Mutating a minibinder against a Bacillales head-tail adaptor protein

The target was the head-tail adaptor protein from Bacillales: MTLNFKNRISIVELEPNPGPEPGESEQEFTKAWADIKTMKGTEYNQSVIAGNIGISRFIIRFIPNIKPNMKVRYKGNLYDIESITNDDEGNRTITIIGKAILNNG

The starting design was a 79-residue minibinder: GLIKQAIAELRLVGKESYLKIWLLKGNRYSKRSYEYNKKLSEKDVAKQVIEAVKKAAKNPKDAEESLQNGINFELIVRQ

A model of the two together, with the target as the first chain:
Amino acid sequence: MTLNFKNRISIVELEPNPGPEPGESEQEFTKAWADIKTMKGTEYNQSVIAGNIGISRFIIRFIPNIKPNMKVRYKGNLYDIESITNDDEGNRTITIIGKAILNNG
Amino acid sequence: GLIKQAIAELRLVGKESYLKIWLLKGNRYSKRSYEYNKKLSEKDVAKQVIEAVKKAAKNPKDAEESLQNGINFELIVRQ
């Protein structure tokens, strides 16, 4: 299986807005080049819901300290992290399974 | 393998609480998503983490050993 790290993603943290105003702001933890695979699943691929939503696999070179409460930002879509795996326990690649968060603006 | 770390994210929305828990086992964090439509205290979160460890462990011995070794626990509270 050949990896192709051509897609630019950002790994972000959501921080509470300062002051009394509710909501959260994105703070970038890091950027990475990723090989991205969209998982198939007709009715689970969120294609029945408007927008670019579904399960995606982001494979990046190893970066330490990625935490599962972070999010992946890719092409205007935000992904919630379902799992993070240090592939082969070798600190070479990390596989992030992300589930798209609906962005109905 | 044993569970070494737990991260819990508690989101407070009015009188409701929503809880997400991730557990580190081996080389993998995996989400144990818990949604509650009632107010949870931080003591309730600790109980939910213990239950999540028990459910995620291979068997009761692994659960007990993970808890006895001390889970590195982090609680994140959001609104």

All structures and binding outcomes here were computed, not measured.

1. The first mutant combined N27T and K31N. The binder's loop residue N27 had hydrogen-bonded to the backbone of target N86, while K31, on strand 3, had formed salt bridges with target D80 and E82. The mutant was predicted to grip far less firmly than its parent, the starting design. It could not be placed reliably on the target, perhaps partly because that acidic pair had lost a positive partner.

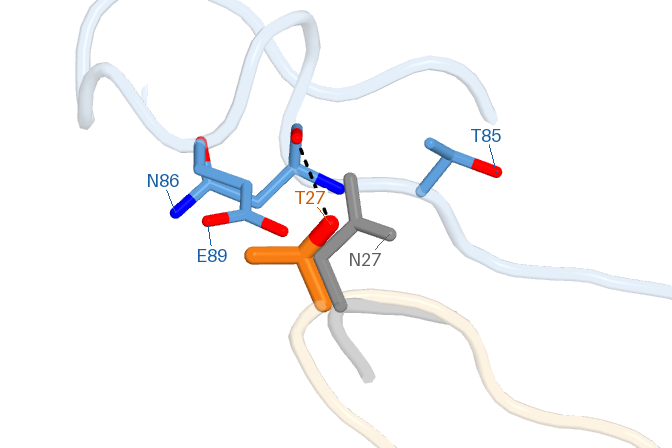
N27T beside target T85, N86 and E89, with the old side chain gray, the new one orange and target residues blue. Throughout, dashed lines are the polar contacts of just the one model drawn; the text counts only contacts that most of the models share.

2. Next came R28K, S33V and R78K. On strand 3, R28 had grazed target S83, I84 and T85, and S33 had no lasting contact; on strand 5, R78 had paired with target E24. In the model, these mutations greatly impaired binding. No dependable complex emerged, suggesting that preserving charge was not enough.

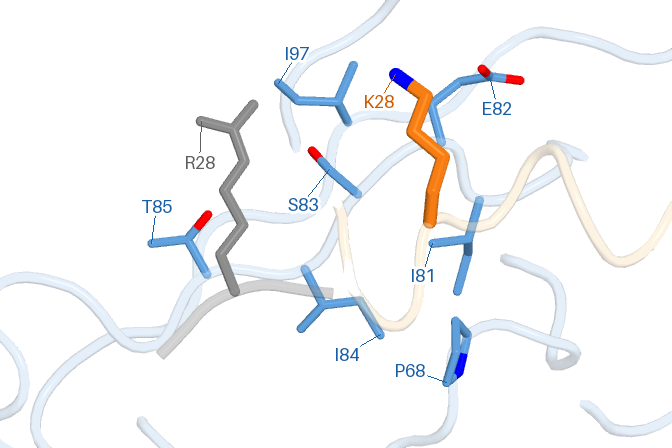
R28K, overlaid on the parent's pose, near target S83, I84 and T85.

3. N27D, I76V and R78L changed residues that had rested against target E89, leaned on target N69 and paired with target E24, respectively. Predicted engagement fell relative to the parent. The binding position was uncertain, but adding an acid and removing a base plausibly suited this acidic surface poorly.

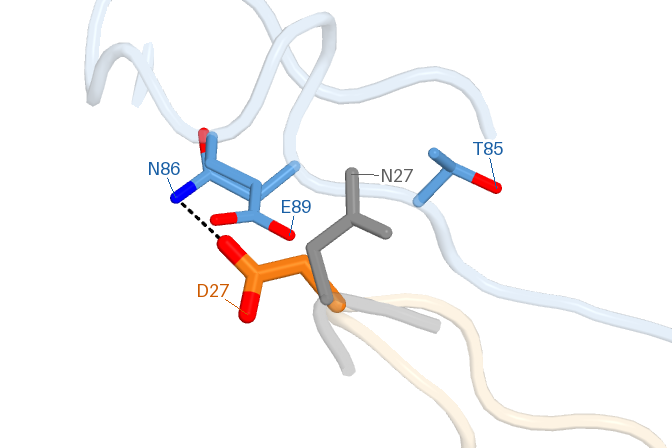
N27D with target T85, N86 and E89.

4. Among Q5P, R28K, S30V and S66I, only positions 28 and 30 had touched the target, lightly, along its E82 to T85 stretch. The prediction pointed to a worse binder. There was no trustworthy arrangement to inspect, though proline, lacking a backbone NH, may have disturbed strand 1.

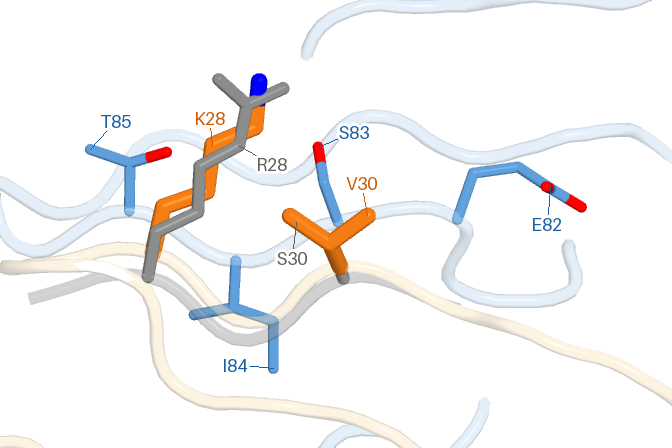
R28K and S30V alongside target E82 through T85.

5. E9S, K31L and R78Y replaced a strand 1 glutamate that had brushed target N69, plus basic partners of target D80, E82 and E24. The computed grip was much weaker than the parent's. The mutant found no convincing placement, possibly because leucine and tyrosine could not supply those salt bridges.

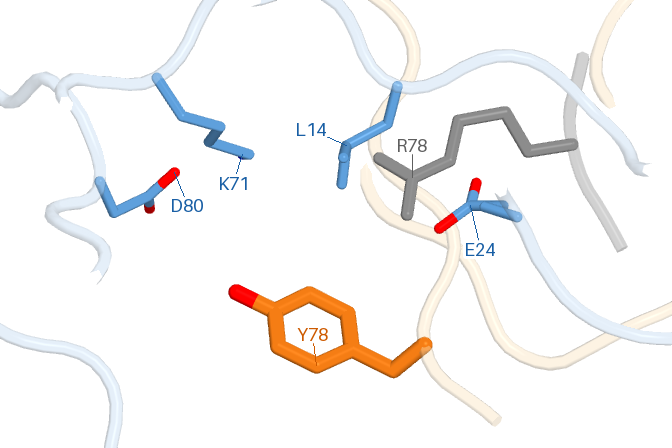
R78Y, overlaid on the parent's pose, near target L14, E24, K71 and D80.

6. This mutant carried R11M, K20L, R28K and Y29S. R11 and K20 had paired with target E24 and D80, R28 had made glancing contact, and Y29 had lain against target P68 while bonding to the backbone of target I84. Modelled binding suffered badly. The new contacts were unresolved, but losing positive charges and an aromatic ring was a plausible cause.

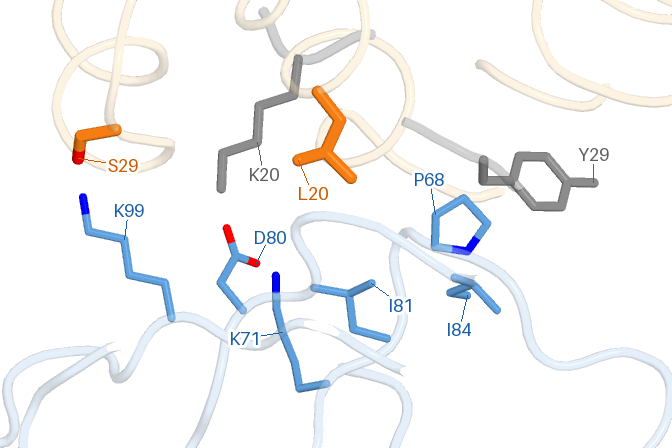
Y29S and K20L, overlaid on the parent's pose, near target P68, K71, D80 and I84.

7. I7Y and S30E altered a strand 1 residue that had packed against target P68 and a strand 3 residue that had skimmed target E82. Predicted engagement improved greatly, and this mutant became the parent. Y7 covered target K67 as well as P68, E30 stayed peripheral, and binder I76 lost contact with target N69. The broader ring probably suited the proline and the lysine's hydrocarbon stem, although neither mutation was tested alone.

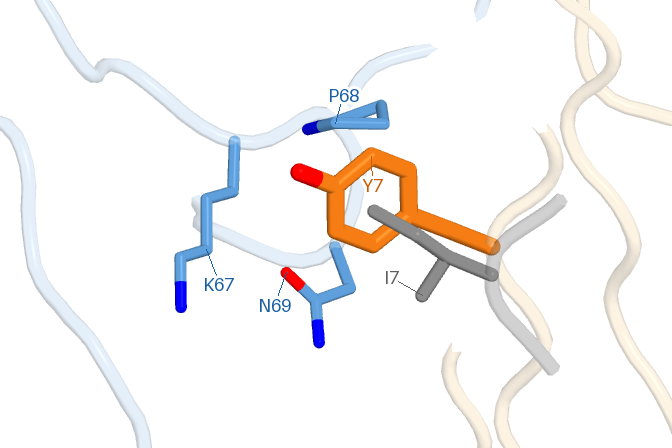
I7Y with target K67, P68 and N69.

8. V13K, E35K and V53A fell on strand 1, strand 3 and the helix, at positions without stable target contacts. The model indicated a better binder, which became the parent. The new side chains stayed off the interface, but Y7 reached target N69, and R78 gained a salt bridge to target E15 while leaving target L14. Extra positive charge may have complemented the acidic site from a distance.

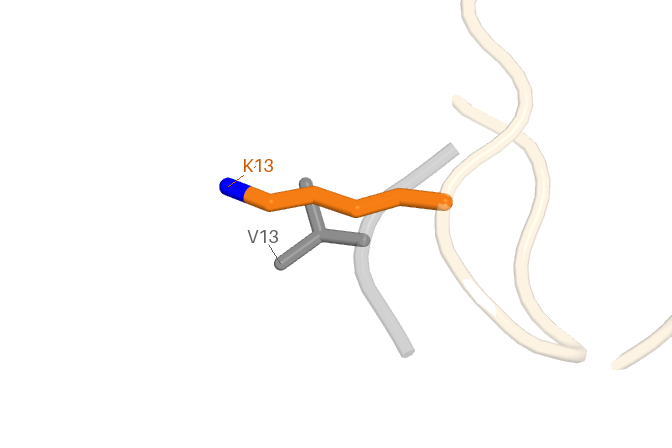
V13K, with no target residue near enough to draw.

9. I3V on strand 1 accompanied D62E and L67M on strand 4, all at sites that had not engaged the target. The mutant was predicted to hold on more firmly and was carried forward. No contacts were gained or lost, so they did not explain the improvement.

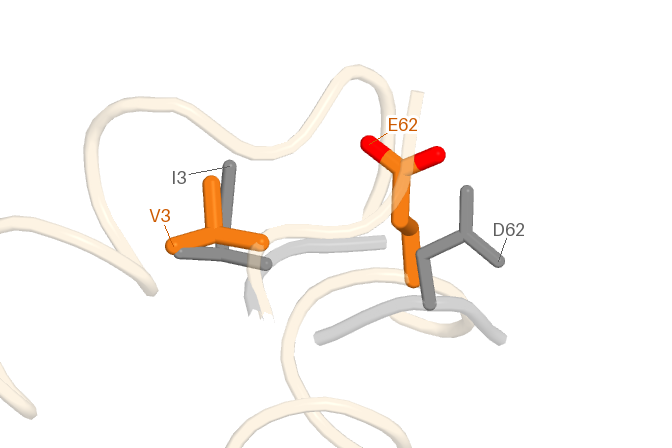
I3V and D62E, with no target residue in range.

10. A52I and A56Y in the helix and A63V on strand 4 enlarged alanines that had made no persistent target contact. They appeared to impair modelled binding, so the parent stayed. The larger residues still did not engage the target. Elsewhere, E9 and E74 gained salt bridges to target K71 and K67, while Y7 lost target N69, a mixed picture offering no clear cause.

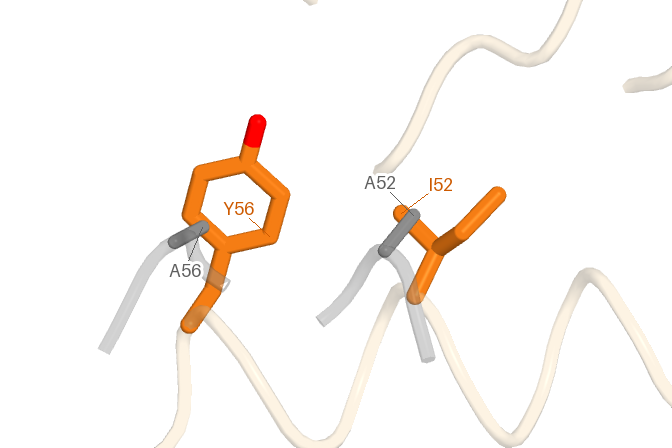
A52I and A56Y, with no target residue close by.

11. A46K, A57Y, E65L and S66I changed the helix, a loop and strand 4, again outside the interface. Computed engagement improved, making this the new parent. None of the new residues made steady contact, but E9 paired with target K71, K20 packed against target D80, and R78 lost its bridge to target E24. The benefit was presumably indirect, and the E9 bridge alone was no explanation, since mutant 10 had gained it too.

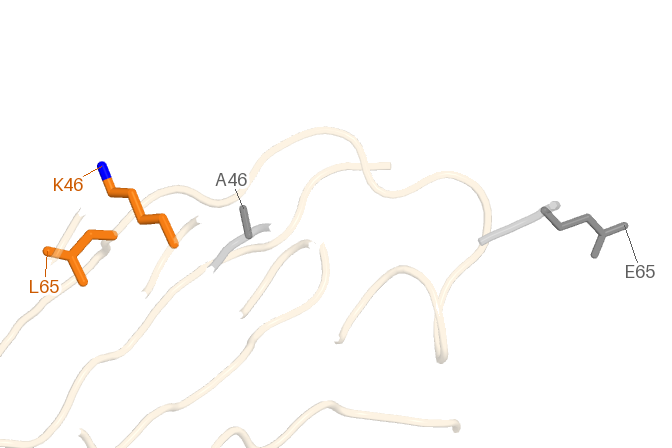
A46K and E65L, too far from the target for its residues to be drawn.

12. W22Y, Y29W, K31Y and I71N came together. W22, on strand 2, had hydrogen-bonded to the backbone of target P68 and I81. Y29 had packed against target P68 and I84, K31 had bridged target D80 and E82, and loop residue I71 had rested on target L14 and E24. The prediction was a far worse binder. W29 preserved its contacts, but Y22 lost the hydrogen bonds, Y31 kept only packing, and N71 traded packing for a hydrogen bond to target E24. The tyrosines probably could not replace the polar interactions of tryptophan and lysine.

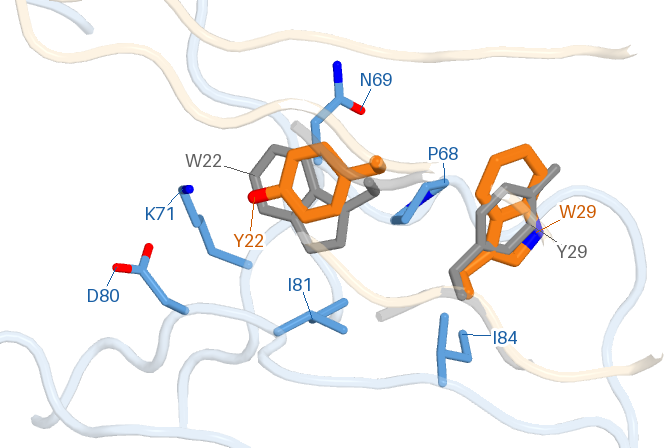
W22Y and Y29W near target P68, N69, I81 and I84.

13. Y7D, G70Y and I71H replaced the ring lying across target K67, P68 and N69, a loop glycine grazing target P16, and the isoleucine on target L14 and E24. The expected grip was far weaker than the parent's. D7 retained only target P68, neither loop residue held contact, and E9 lost target K71. Reduced packing at both patches was a likely cause.

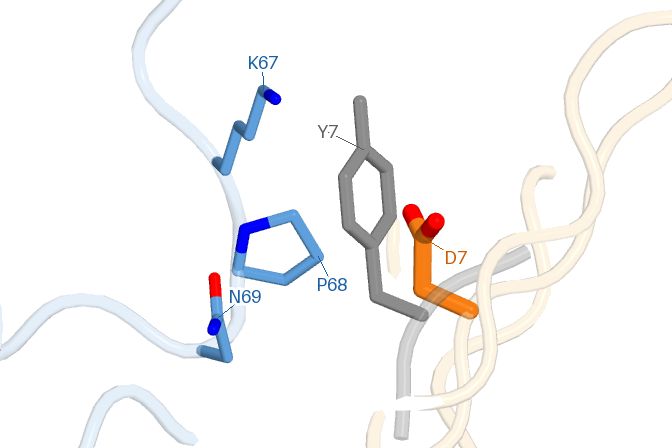
Y7D with target K67, P68 and N69.

14. K20R and K31L changed lysines that had both paired with target D80, with K31 also holding target E82. Modelled binding was severely impaired. R20 kept its salt bridge but lost its packing, while L31 merely brushed target E82. Leucine probably left the acidic pair poorly matched, though the arginine may also have contributed.

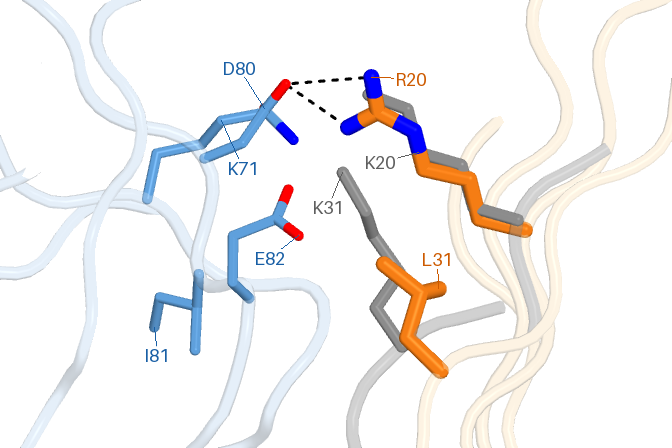
K20R and K31L beside target K71, D80, I81 and E82.

15. E9L, K31H and N72M altered the partners of target K71 and the target's D80/E82 pair, plus a strand 5 asparagine bonded to the backbone of target L14. Predicted engagement dropped sharply. No reliable binding geometry emerged, plausibly because two hydrophobic residues and a mostly neutral histidine could not maintain those polar links.

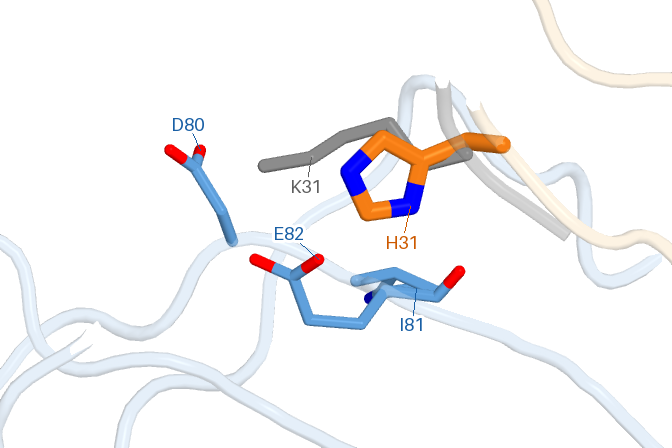
K31H with target D80, I81 and E82.

16. E30S and I66S reversed earlier mutations, and Q68K joined them on strand 4. Only E30 had touched the target, lightly, at its E82 and S83. The model suggested a roughly neutral change, and the parent was kept. S30 grazed the same residues, while small contact gains and a loss appeared elsewhere. This hinted that Y7 had mattered more than E30 in mutant 7.

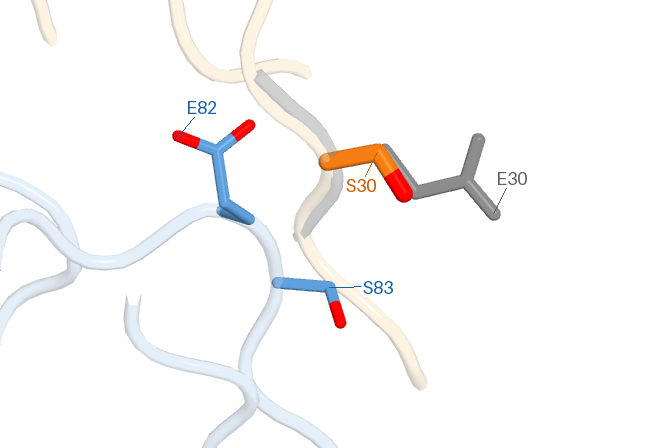
E30S beside target E82 and S83.

17. E9W and N69K replaced the glutamate paired with target K71 and the binder's own N69, on strand 4, which had hydrogen-bonded to target E15. The mutant was predicted to grip far less firmly than the parent. K69 formed salt bridges with target E13 and E15, but W9 scarcely reached target N69 and K71. The new bridges apparently could not offset the lost interactions or the tryptophan's bulk.

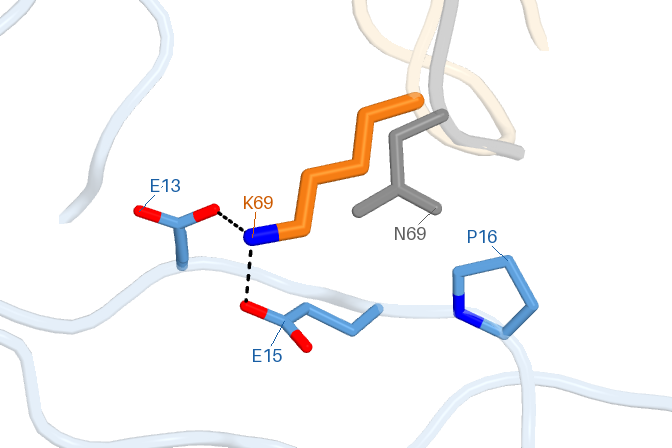
Binder N69K with target E13, E15 and P16.

The best design was mutant 11, which also inherited the mutations of mutants 7, 8 and 9. It had a confidently modelled interface and was predicted to bind far better than the start.

Its sequence was: GLVKQAYAELRLKGKESYLKIWLLKGNRYEKRSYKYNKKLSEKDVKKQVIEAAKKAYKNPKEAELIMQNGINFELIVRQ

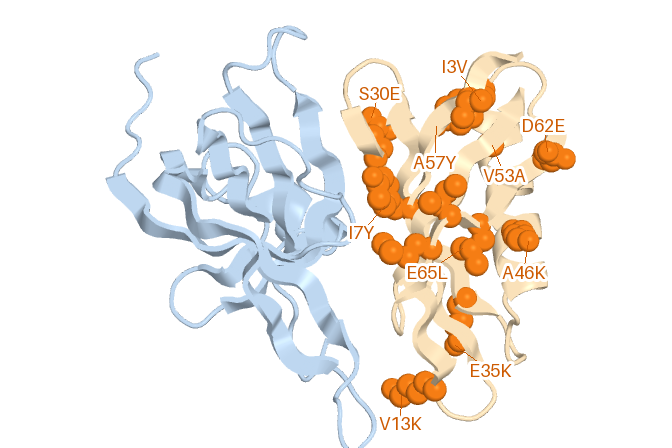
The final complex, with the target pale blue, the binder pale orange and side chains that differ from the start as orange spheres.

The predictions favored a binder whose N27, Y29 and K31 paired backbone to backbone with target N86, I84 and E82. Around target P68, they favored aromatic side chains: tyrosines at binder positions 7 and 29, and a tryptophan at 22 that could also hydrogen-bond to the target's backbone. The target's acids were met by positive residues, with K20 and K31 at target D80 and E82, and R11 at target E24. Binder E9 and E74 answered target K71 and K67, while hydrophobic I71 and polar N72 held target L14.

The predictions argued against removing these charged partners or swapping the rings for small polar residues. Every mutant replacing K31 or E9 fared far worse, and those replacing N27 or R78 also lost ground, although each carried other mutations. Positions outside the interface offered room for predicted gains, but not reliably, as the mutant that enlarged alanines 52, 56 and 63 showed.